# A nanobody against an AlpA family phage regulatory protein

The surface this nanobody covers on its target, an AlpA family phage regulatory protein from Burkholderiaceae, consists of a helix and nearby loops. One loop presents a glutamate beside a phenylalanine and a proline, and another presents arginines. Nothing here has been assayed: the structures and all effects on binding are computed predictions.

Target sequence: MEHQTNAVALHRLPYVCQLTGLRKSTIYSMMRNGEFPRPVQIGRRAVAWRQGDLDAWICTRRPAALPAANALGRRLARNGAVSTENQ

Starting nanobody: QVQLVQSGGGLVQAGGSLRLSCAASVRLSSINVMGWYRQAPGKQRELVADITSSGSTYYADSGKGRFTISRDNAKNTVYLQMNRLKPEDTAVYYCHAGKWSAYFPPAWGQGTQVTVSS

Co-folded model of the target and the binder:
Amino acid sequence: MEHQTNAVALHRLPYVCQLTGLRKSTIYSMMRNGEFPRPVQIGRRAVAWRQGDLDAWICTRRPAALPAANALGRRLARNGAVSTENQ
Amino acid sequence: QVQLVQSGGGLVQAGGSLRLSCAASVRLSSINVMGWYRQAPGKQRELVADITSSGSTYYADSGKGRFTISRDNAKNTVYLQMNRLKPEDTAVYYCHAGKWSAYFPPAWGQGTQVTVSS
Repeated sequence: MEHQTNAVALHRLPYVCQLTGLRKSTIYSMMRNGEFPRPVQIGRRAVAWRQGDLDAWICTRRPAALPAANALGRRLARNGAVSTENQ
Repeated sequence: QVQLVQSGGGLVQAGGSLRLSCAASVRLSSINVMGWYRQAPGKQRELVADITSSGSTYYADSGKGRFTISRDNAKNTVYLQMNRLKPEDTAVYYCHAGKWSAYFPPAWGQGTQVTVSS
């Protein structure tokens, strides 16, 4: 069982979407709002995310606020654009 | 290299209020999350509250409903307003700032004692 990942490994957007469960549009919206790590440039028109930066972001996720019971199924998402990432 | 300077704290009677302040050496917009942990004698350090750069807040159950975290970007300062204090809130409170980067370990303030007498 692996407890440590390579903190400097670089990942392109498809992996980041799979890792986080977020869609591309949500990741970019969150970056604009300062709520997701920014990528590094790896080529003239190519970017990737460091595993260590993704891990740092993951470690600061907190339990979602619980809405009224009938609103729970509409996503825990009244806290921003994240509510639409799973369409 | 974010430096955090705490102020506030001290001795207060149960039911009283205190406001903790934490000033950062950099603009708050360059910090992804700030907040407070506390450590009582013989206990592990625990998260009390934090706030993200977008303003989203989290409160641990121990202070929920009594504590309010806020930020003032113009002063590079985050505040923890603590109301209806209980003796169980007695601890050293540490300001914390983090970035989502493997290259920047979390920064910690120097700690401030909060003592709530019954």

Numbering runs sequentially along each chain rather than by an antibody scheme. At the start, the binder's CDR3 lays W100 across target E35, F36, P37, A56 and W57, with A102 and Y103 near the beginning of the helix. CDR2 reaches target G34 and E35 on one loop and R62 and P63 on the other, while framework L47 also rests against R62. Each step mutates the running best, initially this starting nanobody.

## The helix and the glutamate loop

Step 1. Our model estimates that W100H/A102N diminishes binding. Beyond its broad packing, binder W100 hydrogen-bonds to target T60, while A102 sits against target G52 and bonds through its backbone to target D53. The variant cannot be placed reliably, so its contacts are unknown. Both replacements are more polar and may sacrifice nonpolar packing, but their effects cannot be separated.

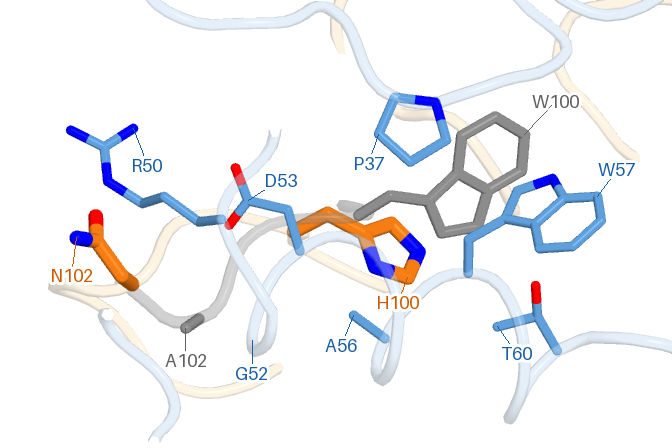
W100H/A102N laid onto the earlier pose near target P37, G52, D53 and W57, with old side chains gray, new ones orange and target residues blue. Throughout, dashed lines are the polar contacts of just the one model drawn; the description keeps to bonds found in a majority of the models.

Step 2. If the binder takes on N32Y, its engagement with the target will likely be impaired. N32, in CDR1, only grazes target G34, and the tyrosine variant has no dependable pose. A large ring may be hard to accommodate here, though so faint a contact explains little.

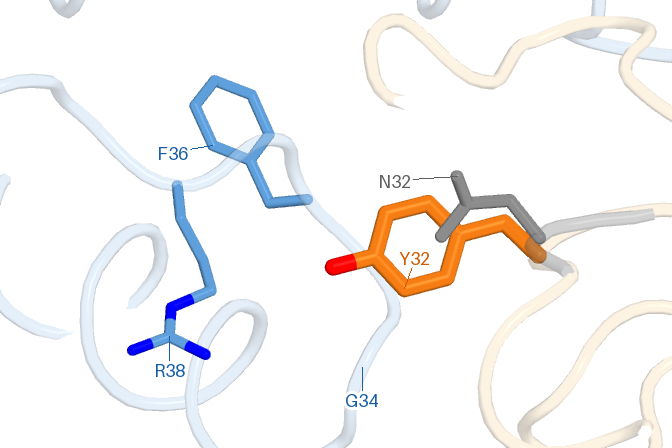
N32Y superimposed on the earlier pose, beside target G34, F36 and R38.

Step 3. With the running best as the baseline, S56T raises predicted affinity. The CDR2 serine has no consistent partner, whereas threonine hydrogen-bonds to target E35. Both carry a hydroxyl, so threonine's extra methyl plausibly helps orient it toward the carboxylate. S56T is carried forward.

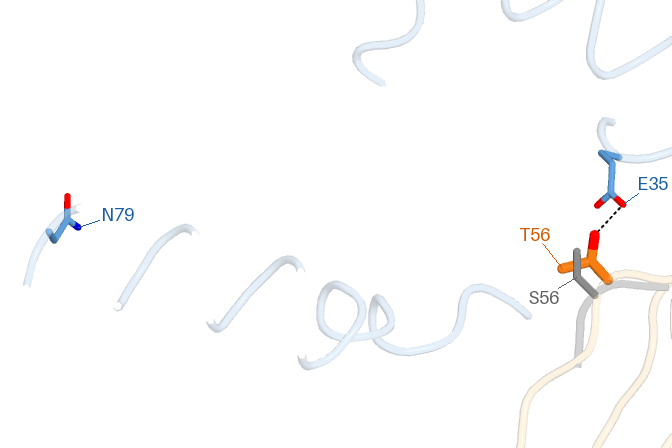
S56T with target E35 and N79.

Step 4. The model estimates that A102G weakens binding. Alanine contacts target G52 and D53, but the glycine variant finds no convincing placement. Glycine could still make the backbone hydrogen bond, so the likelier costs are the missing methyl and a more flexible CDR3.

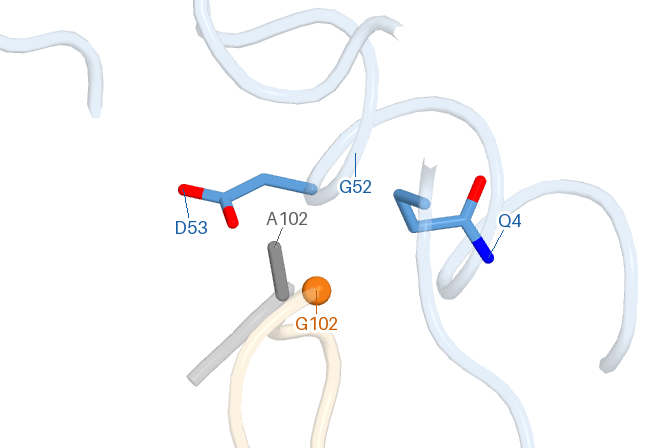
A102G with target Q4, G52 and D53.

Step 5. If the binder takes on W100F/A102S, engagement is expected to be severely impaired. In the running best, W100 spans target G34 through P37 as well as the helix, and A102 covers target G52. No trustworthy pose emerges for the variant. Phenylalanine is smaller and lacks the indole NH available for bonding to target T60, while serine adds polarity, so either could contribute.

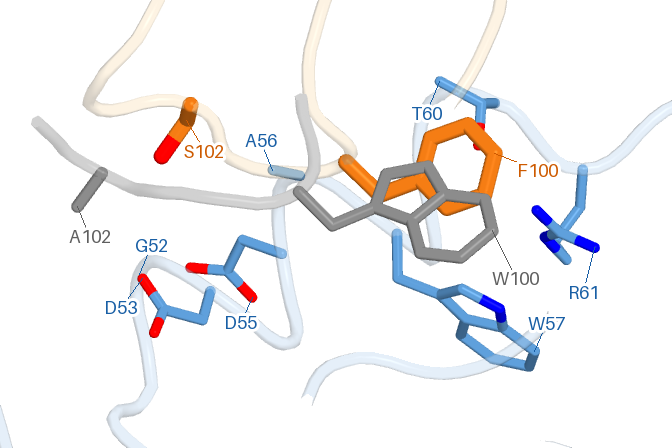
W100F/A102S laid onto the earlier pose, near target G52, D53, A56, W57 and T60.

Step 6. Relative to the running best, S53L/W100Q lowers predicted affinity. The nanobody adopts a different pose. Binder position 53 trades a light touch on target G34 for packing against A56, and Q100 makes a backbone hydrogen bond to target R61 in place of tryptophan's broad contacts. The new arrangement apparently does not make up for the old one.

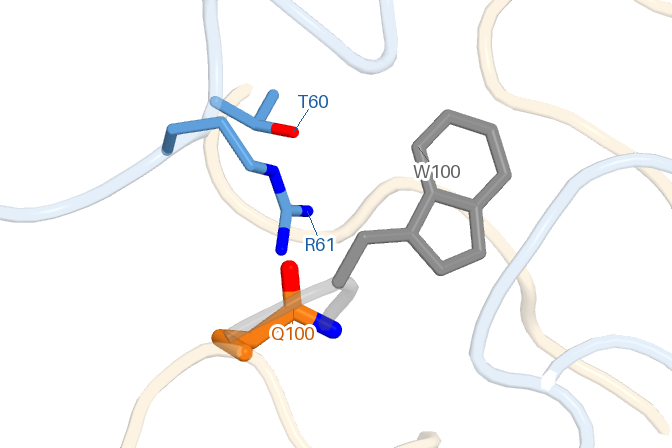
W100Q near target T60 and R61, with the old binder laid onto the new pose.

## The flanking loops and the start of the helix

Step 7. Our model estimates that Y58G/S101Y greatly diminishes binding. Binder Y58 lies against target R62 and P63, while S101 just brushes target D53 and A56. The variant's placement is uncertain. Glycine removes a ring well suited to arginine and proline surfaces, and tyrosine at 101 may crowd the helix.

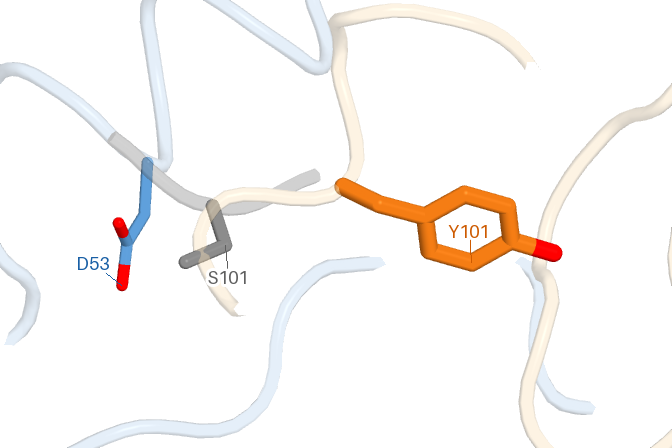
S101Y overlaid on the earlier pose, next to target D53.

Step 8. With S53K/Y103L, the binder's engagement will likely be much weaker. Beforehand, S53 skims target G34 and Y103 leans on target R50; afterward, no contacts can be assigned with confidence. Lysine brings length and charge close to the target backbone, and leucine removes an aromatic face from beside an arginine. This step alone cannot divide the blame.

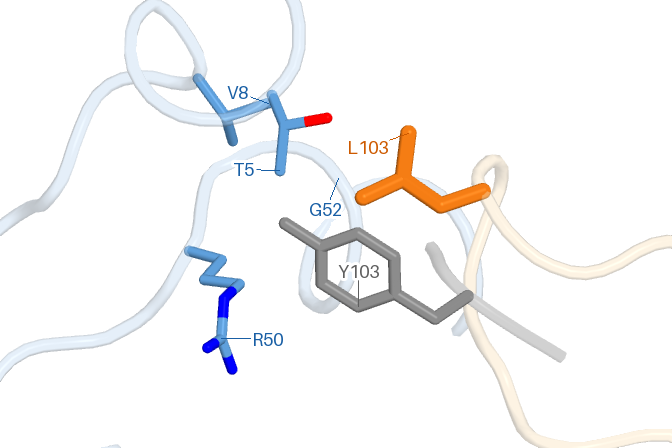
Y103L laid onto the earlier pose, with target T5, V8, R50 and G52.

Step 9. Against the running best, W100Y/S101G sharply lowers computed affinity. The model cannot settle on a pose. Tyrosine is aromatic and can donate a hydrogen bond, but may not bridge the target's glutamate loop and helix as tryptophan does. Binder S101 has little contact to lose, although glycine could loosen CDR3.

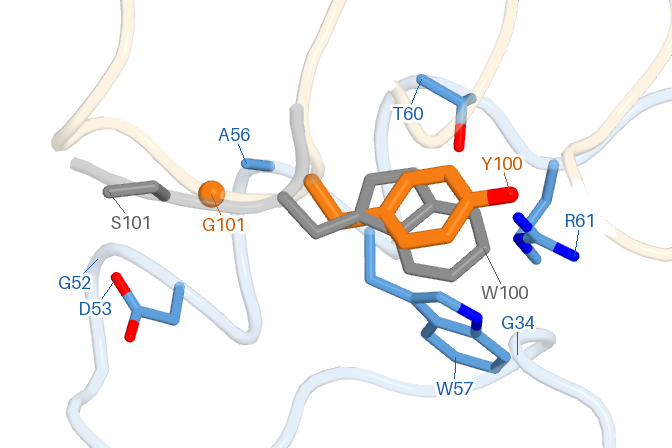
W100Y/S101G superimposed on the earlier pose, near target G34, D53, A56, W57 and T60.

Step 10. The model estimates that T52D cuts binding substantially. Binder T52, in CDR2, hydrogen-bonds to target E35, and the aspartate variant has no reliable placement. The probable reason is that a hydrogen-bond donor has become a negative charge facing another negative charge.

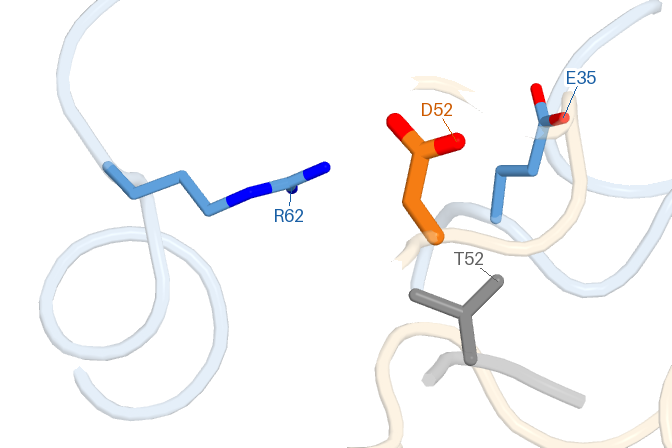
T52D with target E35 and R62.

Step 11. If the binder takes on A102W, its engagement will likely be enhanced. Tryptophan keeps alanine's packing against target G52 and the backbone bond to D53, then extends to target A7, V8 and R50. Binder Y103 loses its own contact with R50, but the wider coverage by the indole seems to outweigh that. A102W joins S56T in the running best.

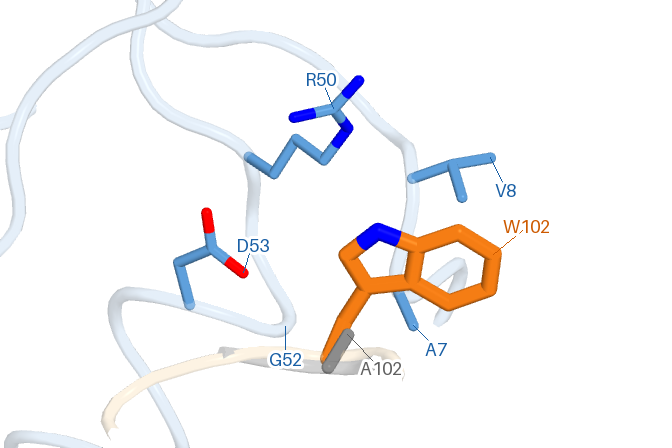
A102W with target A7, V8, R50, G52 and D53.

## The CDR3 center and the CDR2 face

Step 12. With the running best as the baseline, W100F/S101T greatly lowers predicted affinity. W100's packing and its bond to target T60 give way to an unresolved pose. As in step 5, phenylalanine may cover too little surface. However, threonine also adds a branch where binder S101 lightly meets target G52, D53 and A56.

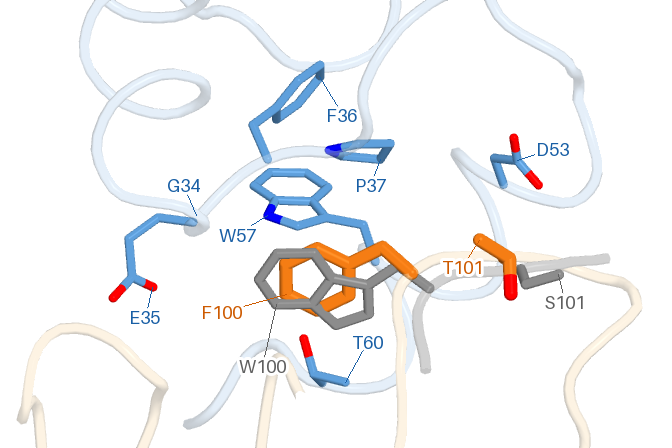
W100F/S101T with target G34 through P37, D53, W57 and T60.

Step 13. Our model estimates that S54K/W100Q strongly diminishes binding. Binder S54 both touches and hydrogen-bonds to target E35, which W100 also contacts. Lysine could in principle pair with that glutamate, but the variant yields no credible pose to show it. Losing the indole may overwhelm any attraction, or the lysine itself may fit poorly.

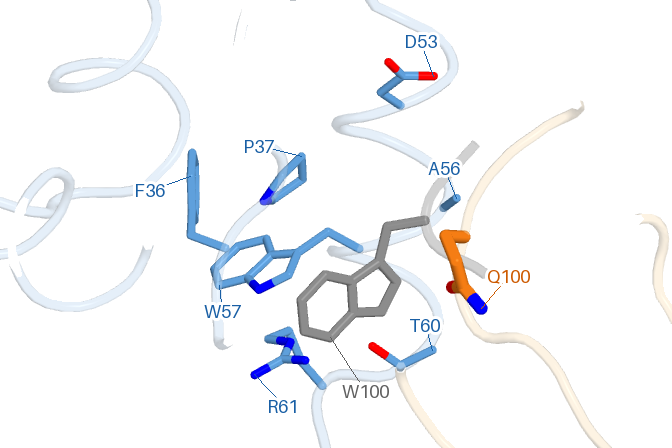
W100Q laid onto the earlier pose, near target F36, P37, A56, W57 and T60.

Step 14. If the binder acquires D50N/S101L, engagement is predicted to be badly impaired. Binder D50 forms a salt bridge with target R62, which neutral asparagine cannot reproduce. Leucine also adds bulk where S101 only skirts the helix. With the variant's position undetermined, either explanation remains possible.

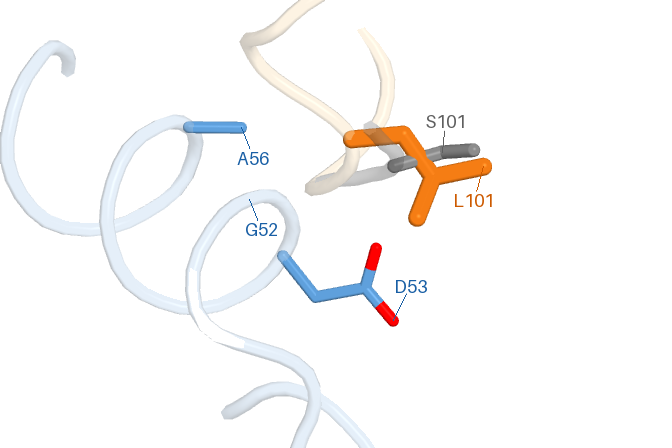
S101L overlaid on the earlier pose, beside target G52, D53 and A56.

Step 15. Compared with the running best, S53K lowers modelled affinity by a wide margin. Serine makes only glancing contact with target G34, yet the lysine variant cannot be positioned with confidence. This isolates one mutation from step 8, on a newer background. Together with the leucine in step 6, it suggests that this CDR2 position prefers a small residue.

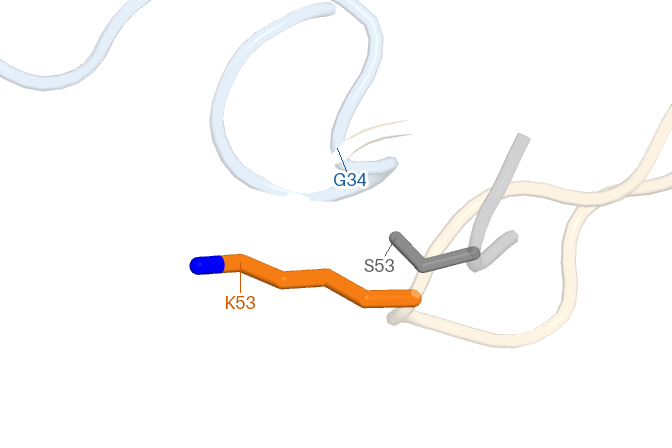
S53K beside target G34.

Step 16. Our model estimates that S54G/Y58W greatly boosts binding. Binder position 54 gives up its contacts with target E35 for a backbone-to-backbone hydrogen bond with target G34, perhaps allowed by glycine's conformational freedom. W58 retains the packing against target R62 and P63 and adds a hydrogen bond to the P63 backbone. Elsewhere, binder V33 loses contact with target T60. Neither mutation is tested alone, so the credit belongs to the pair, and both are kept.

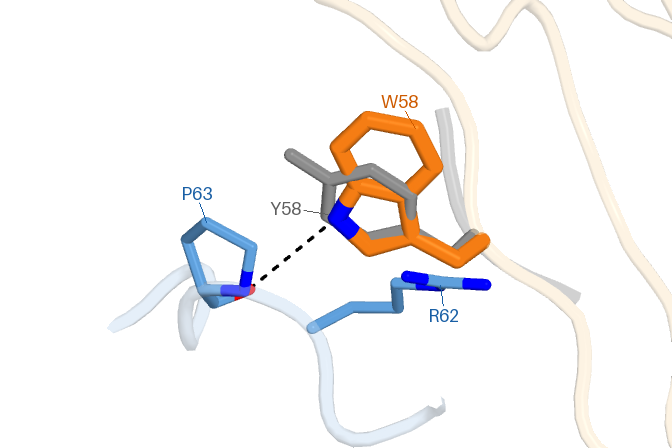
Y58W with target R62 and P63.

## The whole interface

The overall best design carries S54G/S56T/Y58W/A102W. It is predicted to bind far better than the start, with moderate confidence in the modelled interface.

Final nanobody: QVQLVQSGGGLVQAGGSLRLSCAASVRLSSINVMGWYRQAPGKQRELVADITSGGTTWYADSGKGRFTISRDNAKNTVYLQMNRLKPEDTAVYYCHAGKWSWYFPPAWGQGTQVTVSS

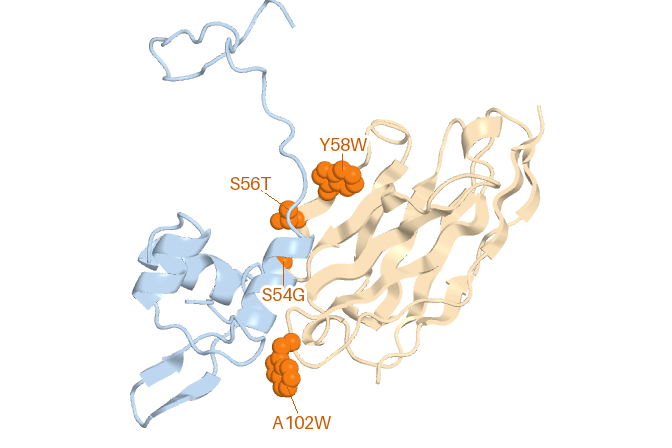
The final complex, with the target pale blue, the binder pale orange and the changes S54G/S56T/Y58W/A102W as orange spheres.

In CDR3, the predictions favor tryptophan at 100, bridging the target's glutamate loop and helix, and another at 102, reaching target A7, V8 and R50. Every variant that replaces W100 fares worse, although each also carries a second mutation. The same caveat applies to keeping serine at 101.

In CDR2, they favor threonines at 52 and 56 as hydrogen-bond donors to target E35, and small residues at 53 and 54 beside the backbone of target G34. Around target R62, the favored arrangement combines binder L47, an acidic D50 and a large aromatic at 58, where tryptophan does best in company with G54.

The clearest things to avoid, each predicted to hurt on its own, are aspartate at binder position 52, lysine at 53, tyrosine at 32 and glycine at 102. Added bulk appears to pay where it extends existing packing, whereas the variants that enlarge a lightly touching residue all lose predicted affinity.